Client: The target is a bacterial NTF2 fold domain-containing protein: MALVAVSVAGETKHNVSPKDGLVPNAETAIKIAEAVWLPIYGDGIFKKKPFKARLVGDVWVVEGTLPLEMVGGVPLAEISKKDGKILRVSHGQ
The starting antibody Fv, numbered sequentially along each chain, is: VH: EVQLVQSGAEVKKPGESLKISCKGSGYTFTDYYIGWVRQMPGKGLEWMGLIYPFYDATEYSPSFQGQVTISADKSITTAYLQWSSLKASDTAMYYCARSKYGRPWVFVSWGQGTLVTVSS VL: DIVMTQTPLSSPVTLGQPASISCRSSQSLEDEFTPKGLSWLQQRPGQPPRLLIYEISNRASGVPDRFSGSGAGTDFTLKISRVEAEDVGVYYCMQNFKSPGTFGGGTKVEIK

Structure prediction before any mutation:
């Protein structure tokens, strides 16, 4: 009689729900925005540093800086604080 | 031209409801934040809160949370400030303002104001 | 809440002379990742507020170059290099660095 090990594995996957949300601070929001912008707009976005983020309600608004001698726009991202969902992506104009 | 045109002056009694409006024109309404500012008679400016019409996302200053409702109707490019039950202390001038693109901390265009008078 | 303290409360100025308005915040309005959320507004008698300066030192569109903003940390200044009759009104600093946004108490500029 085989002891069936059947140790039965069956677990509900653990999910983390931090009280400050998945995007708790401006630095994290900026890192997410960079990762999203790079494949869309290419390496040129790094000429629009520094990147800054401001929390408005539950939404991080992340934006680049336009150097004095450049024309055009800057990258923009709007990111949910709670779950990191990308709500809006744009590049100036 | 960017314009924010507010609804006209209101004279109300305590306990009545009120909804005042701020109609934006000359820009894409959903791309910008609309903020509301109170100025009590002879007093300075007070930030009340804002709305981002793209998501109907709102933020209220703590002293106004639960006291007013900020909303927007994208189809007519209009933001609203609403009371369910007015108090005499709500007597003030109310301004709306539109943000700079991508900078919800900067408000570049202002409405003409709506005077609300609440008295018995 | 970040408290914004303006001085002076009233600034009577001779036409053509400079005026200087100070604003102090209860905490720094600068860090590495957050925009510099300090603005100056003008409210002429009977008119709505008008943006003069944003992000400490940037003049808004249509604002004359006699208006300049400066400062860092917790101390900020609006200067009018030569006051004109149309500059009469109340000037407010505002921070929108950290929620909730808050205003200074205002400085009345008037011609003496």
């Amino acid at each position: 009689m085989a002891l069936v090990a059947v140790s039965v594995a069956g677990e509900t996957k653990h999910n983390v729900s931090p009280k400050d949300g998945l995007v708790p601070n401006a630095e994290t929001a900026i890192k997410i925005a960079e990762a999203v912008w790079l494949p869309i707009y290419g390496d040129g976005i790094f000429k629009k540093k520094p990147f800054k983020a401001r929390l408005v309600g539950d939404v991080w608004v992340v934006e680049g800086t336009l150097p004095l001698e450049m024309v055009g726009g800057v990258p923009l991202a709007e990111i949910s604080k709670k779950d990191g969902k990308i709500l809006r992506v744009s590049h100036g104009q | 031209e960017v314009q924010l045109v507010q609804s006209g002056a209101e004279v109300k009694k305590p306990g009545e409801s009120l909804k005042i409006s701020c109609k934006g024109s000359g820009y894409t309404f959903t791309d910008y934040y609309i903020g509301w500012v109170r100025q009590m008679p002879g007093k300075g400016l007070e930030w009340m809160g804002l709305i981002y019409p793209f998501y109907d996302a709102t933020e209220y200053s703590p002293s106004f949370q639960g006291q007013v409702t900020i909303s927007a109707d994208k189809s007519i490019t209009t933001a609203y400030l609403q009371w369910s039950s007015l108090k005499a202390s709500d007597t003030a001038m109310y301004y709306c303002a539109r943000s700079k693109y991508g900078r919800p901390w900067v408000f570049v265009s202002w409405g003409q104001g709506t005077l609300v008078t609440v008295s018995s | 809440d970040i408290v914004m303290t303006q001085t002076p409360l009233s600034s009577p100025v001779t036409l053509g002379q400079p005026a200087s308005i100070s604003c102090r915040s209860s905490q720094s309005l600068e860090d590495e990742f957050t925009p510099k959320g300090l603005s100056w507004l003008q409210q002429r008698p009977g008119q709505p507020p008008r943006l003069l300066i944003y992000e400490i030192s940037n003049r808004a569109s249509g604002v004359p170059d006699r208006f300049s903003g400066s400062g860092a940390g917790t101390d900020f200044t609006l200067k009018i290099s030569r006051v004109e009759a149309e500059d009469v009104g109340v000037y407010y600093c505002m921070q929108n660095f950290k929620s909730p946004g808050t205003f200074g108490g205002g400085t009345k500029v008037e011609i003496k």

Consultant: All structures and binding effects here come from calculation rather than measurement.

Client: What does heavy P104I with light T34G do?

Consultant: Predicted affinity falls. Heavy Pro104, in CDR-H3, rests against target Val56 and Val61, while light Thr34 only grazes the target. The variant has no reliable pose, but losing proline and adding glycine may loosen both loops.

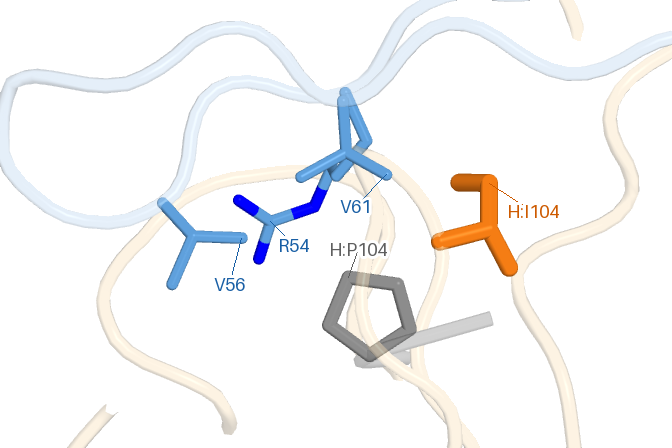
Heavy P104I overlaid on the earlier pose, with the old side chain gray, the new orange, and target Arg54, Val56 and Val61 blue. The close-ups each come from a single predicted structure, whose polar contacts are dashed; the discussion ignores those that don't recur across predictions.

Client: And heavy Y101F/P104L with light F97L?

Consultant: The calculation disfavors it. Heavy Tyr101 hydrogen-bonds to target Arg88 and Ser90, and phenylalanine lacks its hydroxyl. Light Phe97 binds target Arg54 through its backbone. Without a dependable pose, no single edit can be blamed.

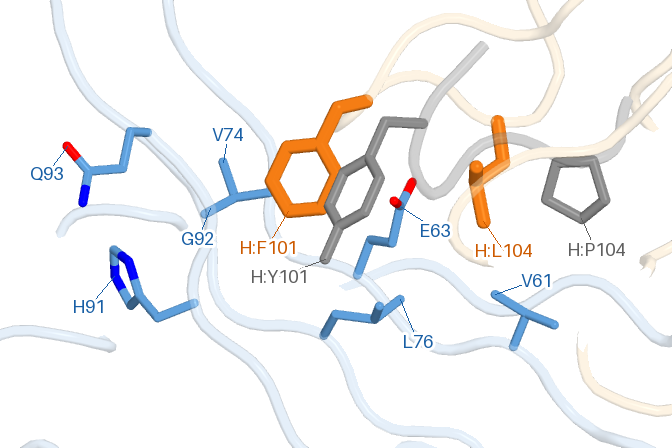
Heavy Y101F/P104L near target Val61, Glu63 and Leu76.

Client: What about heavy P104I with light T34G/I56V?

Consultant: It is computed to be unfavorable. Light Ile56, in CDR-L2, has no steady target contact, and shortening it fails to rescue the other two edits. The pose remains uncertain.

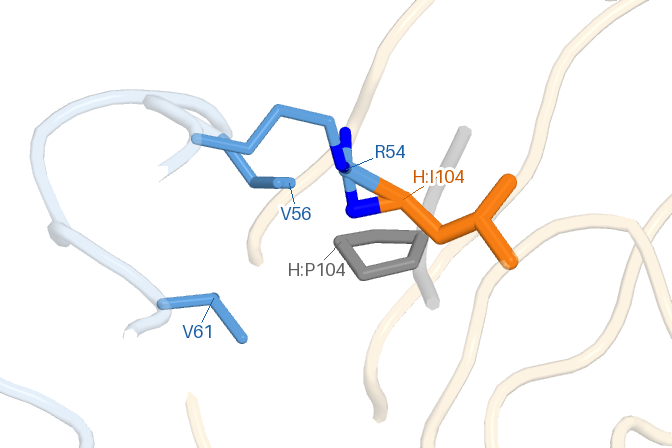
Heavy P104I beside target Arg54, Val56 and Val61.

Client: How does heavy L50I with light F33Y fare?

Consultant: Predicted affinity falls. Heavy Leu50 touches target Val56, and light Phe33 lies against target helix residues Ala26, Glu27 and Ile30. Altered branching or an added hydroxyl might fit poorly, though no reliable pose confirms this.

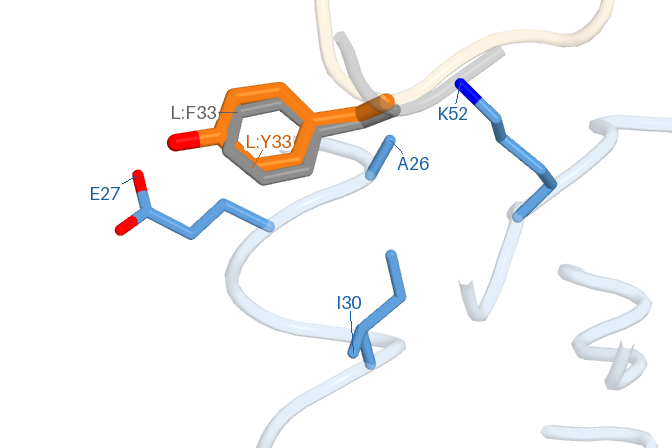
Light F33Y near target Ala26, Glu27 and Ile30.

Client: What happens with light E32P/I56V/N96D?

Consultant: The calculation disfavors this trial. Light Glu32 makes a backbone hydrogen bond to target Lys52, and light Asn96 bonds to target Arg54. Proline could distort CDR-L1, but the variant's placement is unresolved.

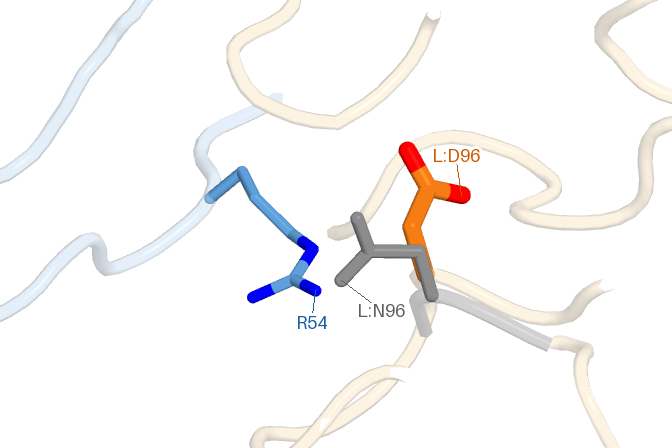
Light N96D beside target Arg54.

Client: And heavy Y101R with light T34V?

Consultant: Predicted affinity rises, and both edits enter the baseline. The contacts don't explain why: heavy Arg101 gives up tyrosine's packing and hydrogen bonds and sits near the like charge of target Arg88. Light Val34 merely brushes target Ala26, Lys52 and Ala53.

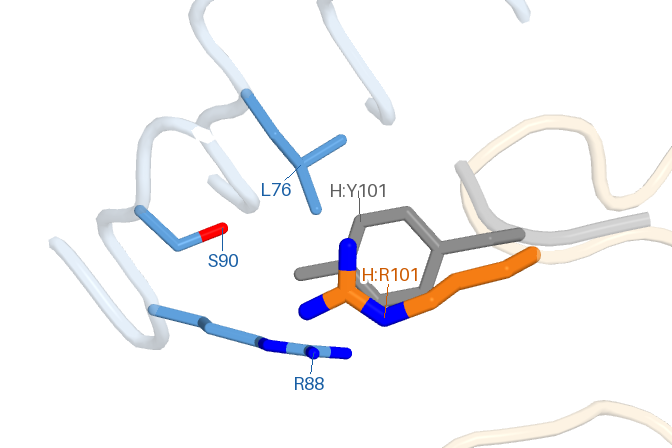
Heavy Y101R near target Leu76, Arg88 and Ser90.

Client: What does heavy A57L/W105T do?

Consultant: It is favored by the calculation and becomes the baseline. Heavy Leu57, in CDR-H2, reaches target Val59, a nonpolar contact alanine lacks, while heavy Thr105 loses most of tryptophan's contact with target Arg54. The pose also shifts, pairing heavy Glu59 with that arginine and drawing heavy Pro104 off target Val61, so the credit is hard to assign.

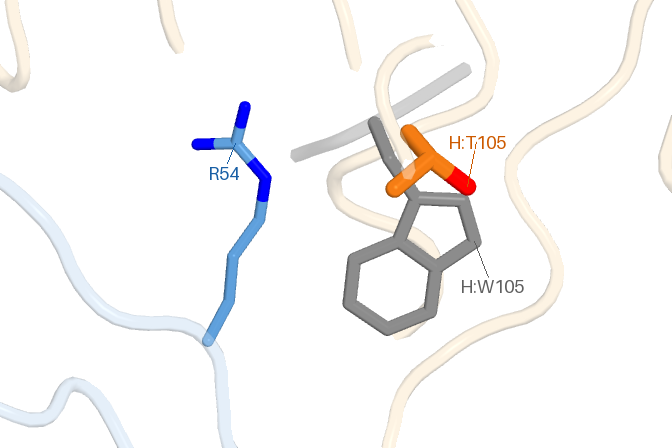
Heavy W105T beside target Arg54, with the old binder overlaid on the new pose.

Client: How about heavy K100D with light N96D?

Consultant: The pair is computed to be unfavorable. Heavy Lys100 hydrogen-bonds to the backbone of target Met70, which the shorter, negative aspartate no longer contacts. Light Asp96 keeps the backbone bond to target Arg54, but heavy Glu59 loses its salt bridge there.

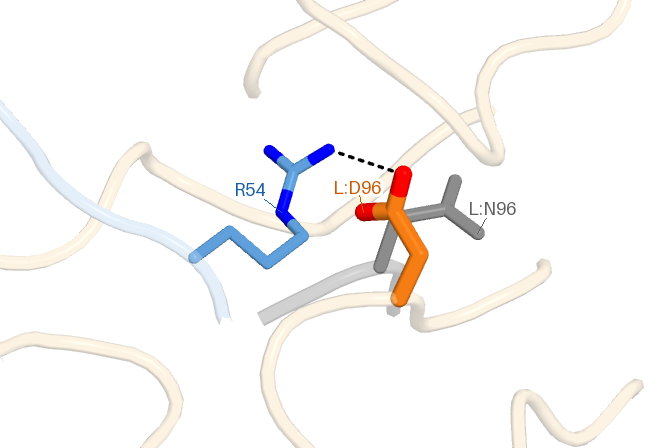
Light N96D next to target Arg54.

Client: And heavy L50W/R101H with light S99Q?

Consultant: Predicted affinity falls sharply. All three original residues touch the target only lightly in this baseline. Larger side chains at heavy 50 and light 99 might crowd target Arg54, but there is no trustworthy pose to show it.

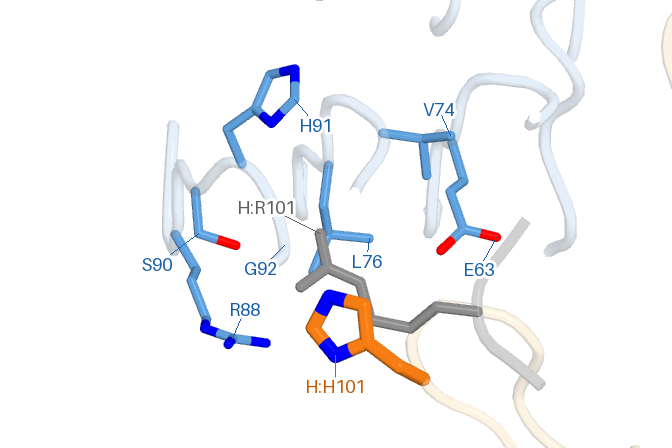
Heavy R101H near target Glu63, Leu76 and Ser90.

Client: What comes of heavy Y33R/Y52H/G102M?

Consultant: The calculation strongly disfavors it. Heavy Tyr33 hydrogen-bonds to target Glu63, heavy Gly102 skims target Glu63 through Leu66, and heavy Tyr52 has no steady contact in this baseline. Methionine may not fit where glycine does, though the new pose is undetermined.

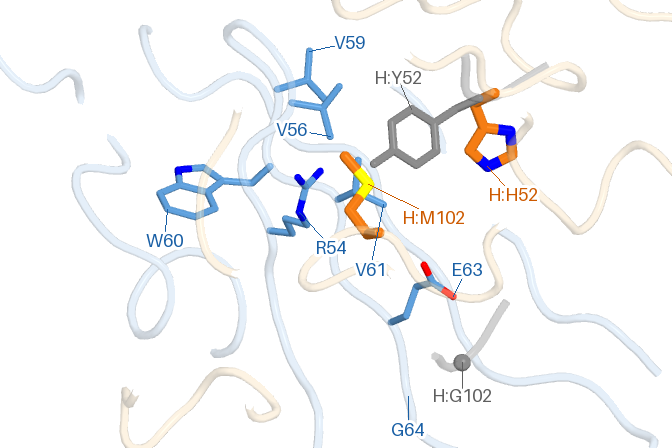
Heavy Y52H/G102M overlaid on the earlier pose, near target Val59, Val61 and Glu63.

Client: What about heavy K100D with light E32P?

Consultant: It is computed to be highly unfavorable. The bond from heavy 100 to target Met70 disappears, as does the backbone bond from light 32 to target Lys52. Proline restricts the backbone and lacks an amide hydrogen, which may explain the latter. New hydrogen bonds elsewhere apparently cannot compensate.

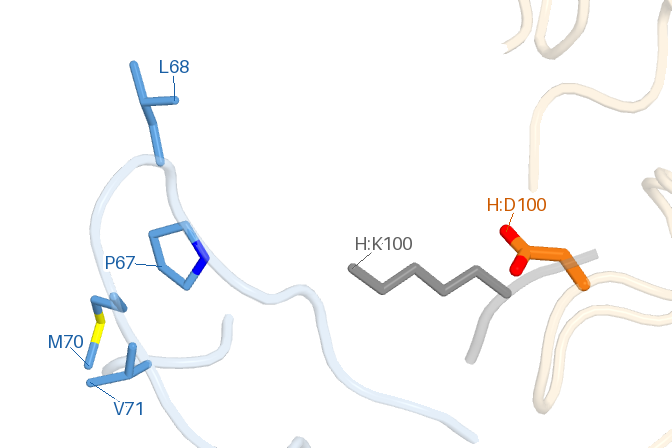
Heavy K100D near target Pro67, Met70 and Val71.

Client: And heavy Y55F/L57T with light P35H?

Consultant: Predicted affinity falls steeply. In the baseline, heavy Tyr55 lies against target Leu76, Glu78 and Arg88, heavy Leu57 against target Val59, and light Pro35 against target Lys52. The edits could disturb all three patches, but no clear pose emerges.

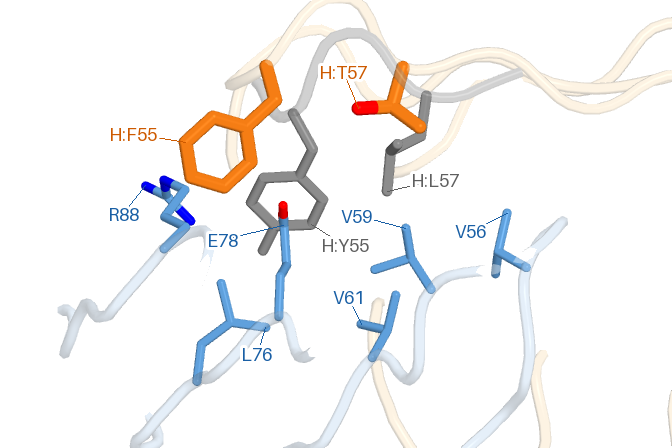
Heavy Y55F/L57T overlaid on the earlier pose, near target Val59, Glu78 and Arg88.

Client: How does heavy Y55H/K100D/F107Y do?

Consultant: This trial is disfavored by the calculation. Heavy His55 trades tyrosine's packing for a hydrogen bond to target Glu78 and contact with target Leu87, while heavy 107 stays out of contact. The bond to target Met70 and the salt bridge to target Arg54 are lost. Every trial containing heavy K100D fares worse, making it a suspect, though never an isolated one.

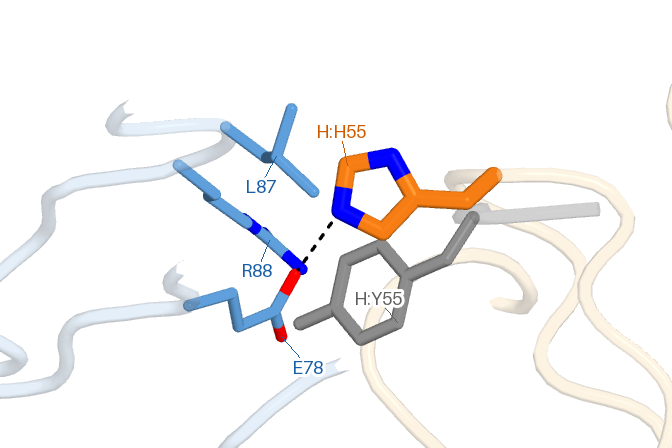
Heavy Y55H near target Glu78, Leu87 and Arg88, with the old binder overlaid on the new pose.

Client: What about heavy T105W with light I56V/N96D?

Consultant: Predicted affinity rises, and all three edits join the baseline. The restored heavy Trp105 covers target Arg54 and Val56, where threonine hardly reaches. Light Val56 makes no steady contact and light Asp96 keeps the same backbone bond, so the broad ring is a plausible cause. However, heavy Arg101 also settles against target Leu76, and heavy Thr30 gains a backbone bond to target Arg88.

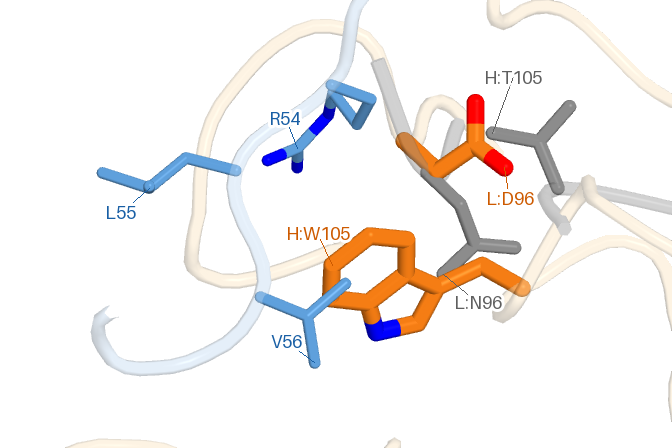
Heavy T105W and light N96D near target Arg54 and Val56, with the old binder overlaid on the new pose.

Client: And heavy E59D/R101K?

Consultant: The combination is computed to be unfavorable. In this baseline, heavy Arg101 forms a salt bridge with target Glu63 and hydrogen-bonds to target Ser90 and the backbones of target Val74 and Gly92. Lysine keeps the charge but only grazes the target, suggesting that arginine's flat head, rich in hydrogen-bond donors, matters. Heavy Asp59 retains the bond to target Gly57.

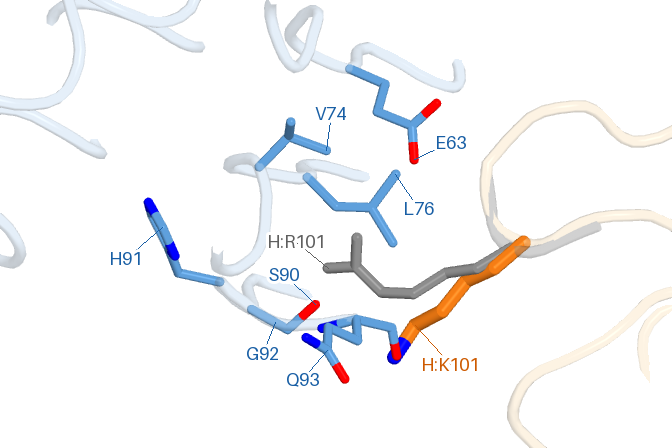
Heavy R101K near target Glu63, Val74, Ser90 and Gly92.

Client: What does light P35D/S99K do?

Consultant: Predicted affinity falls a long way. Light Asp35 still touches target Lys52, but light Lys99 swaps serine's hydrogen bond to target Arg54 for one to the backbone of target Gly57. Heavy Trp105 and Arg103 lose their packing against target Arg54 and Glu63 respectively, which may outweigh a new salt bridge from light Asp96 to target Arg54.

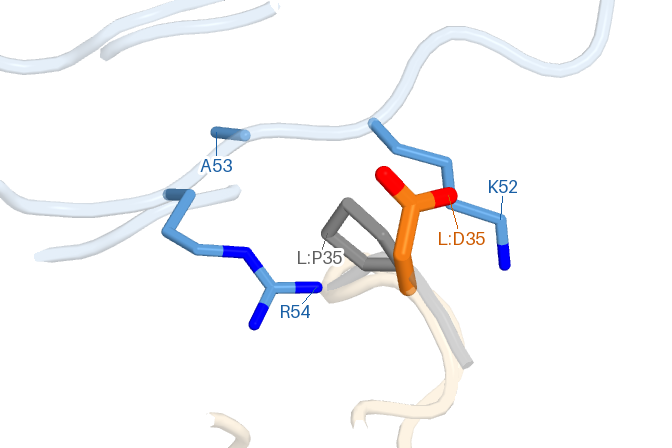
Light P35D near target Lys52, Ala53 and Arg54.

Client: Which design is best overall?

Consultant: The one carrying heavy A57L/Y101R and light T34V/I56V/N96D. Its predicted affinity is far above the start's, and its interface is modelled with confidence: VH: EVQLVQSGAEVKKPGESLKISCKGSGYTFTDYYIGWVRQMPGKGLEWMGLIYPFYDLTEYSPSFQGQVTISADKSITTAYLQWSSLKASDTAMYYCARSKRGRPWVFVSWGQGTLVTVSS VL: DIVMTQTPLSSPVTLGQPASISCRSSQSLEDEFVPKGLSWLQQRPGQPPRLLIYEVSNRASGVPDRFSGSGAGTDFTLKISRVEAEDVGVYYCMQDFKSPGTFGGGTKVEIK

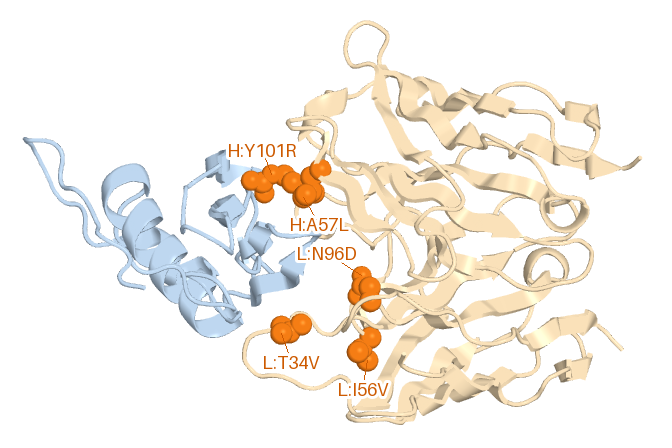
The final complex, with the target pale blue, the binder pale orange and side chains that differ from the start as orange spheres.

Client: So what does this target want from a binder?

Consultant: The predictions favor nonpolar cover for the target's strand valines, with polar partners for the surrounding charges. Heavy Tyr33, Leu57, Pro104 and Trp105 gather around target Val56. Arginine at heavy 101 reaches target Glu63 and nearby backbone. Heavy Tyr52 and Tyr55 offer rings and hydrogen bonds to target Glu78, and acidic heavy Asp31 pairs with target Arg88. Light Phe33 covers the helix, light Glu32 bonds through its backbone to target Lys52, and light Asp96, Phe97 and the small Ser99 hold target Arg54.

They disfavor designs that replace heavy Pro104 with branched side chains, put aspartate at heavy 100, put lysine or histidine at heavy 101, introduce proline at light 32, or enlarge light Ser99. Each of those edits comes bundled with others, so the individual cautions remain inferences.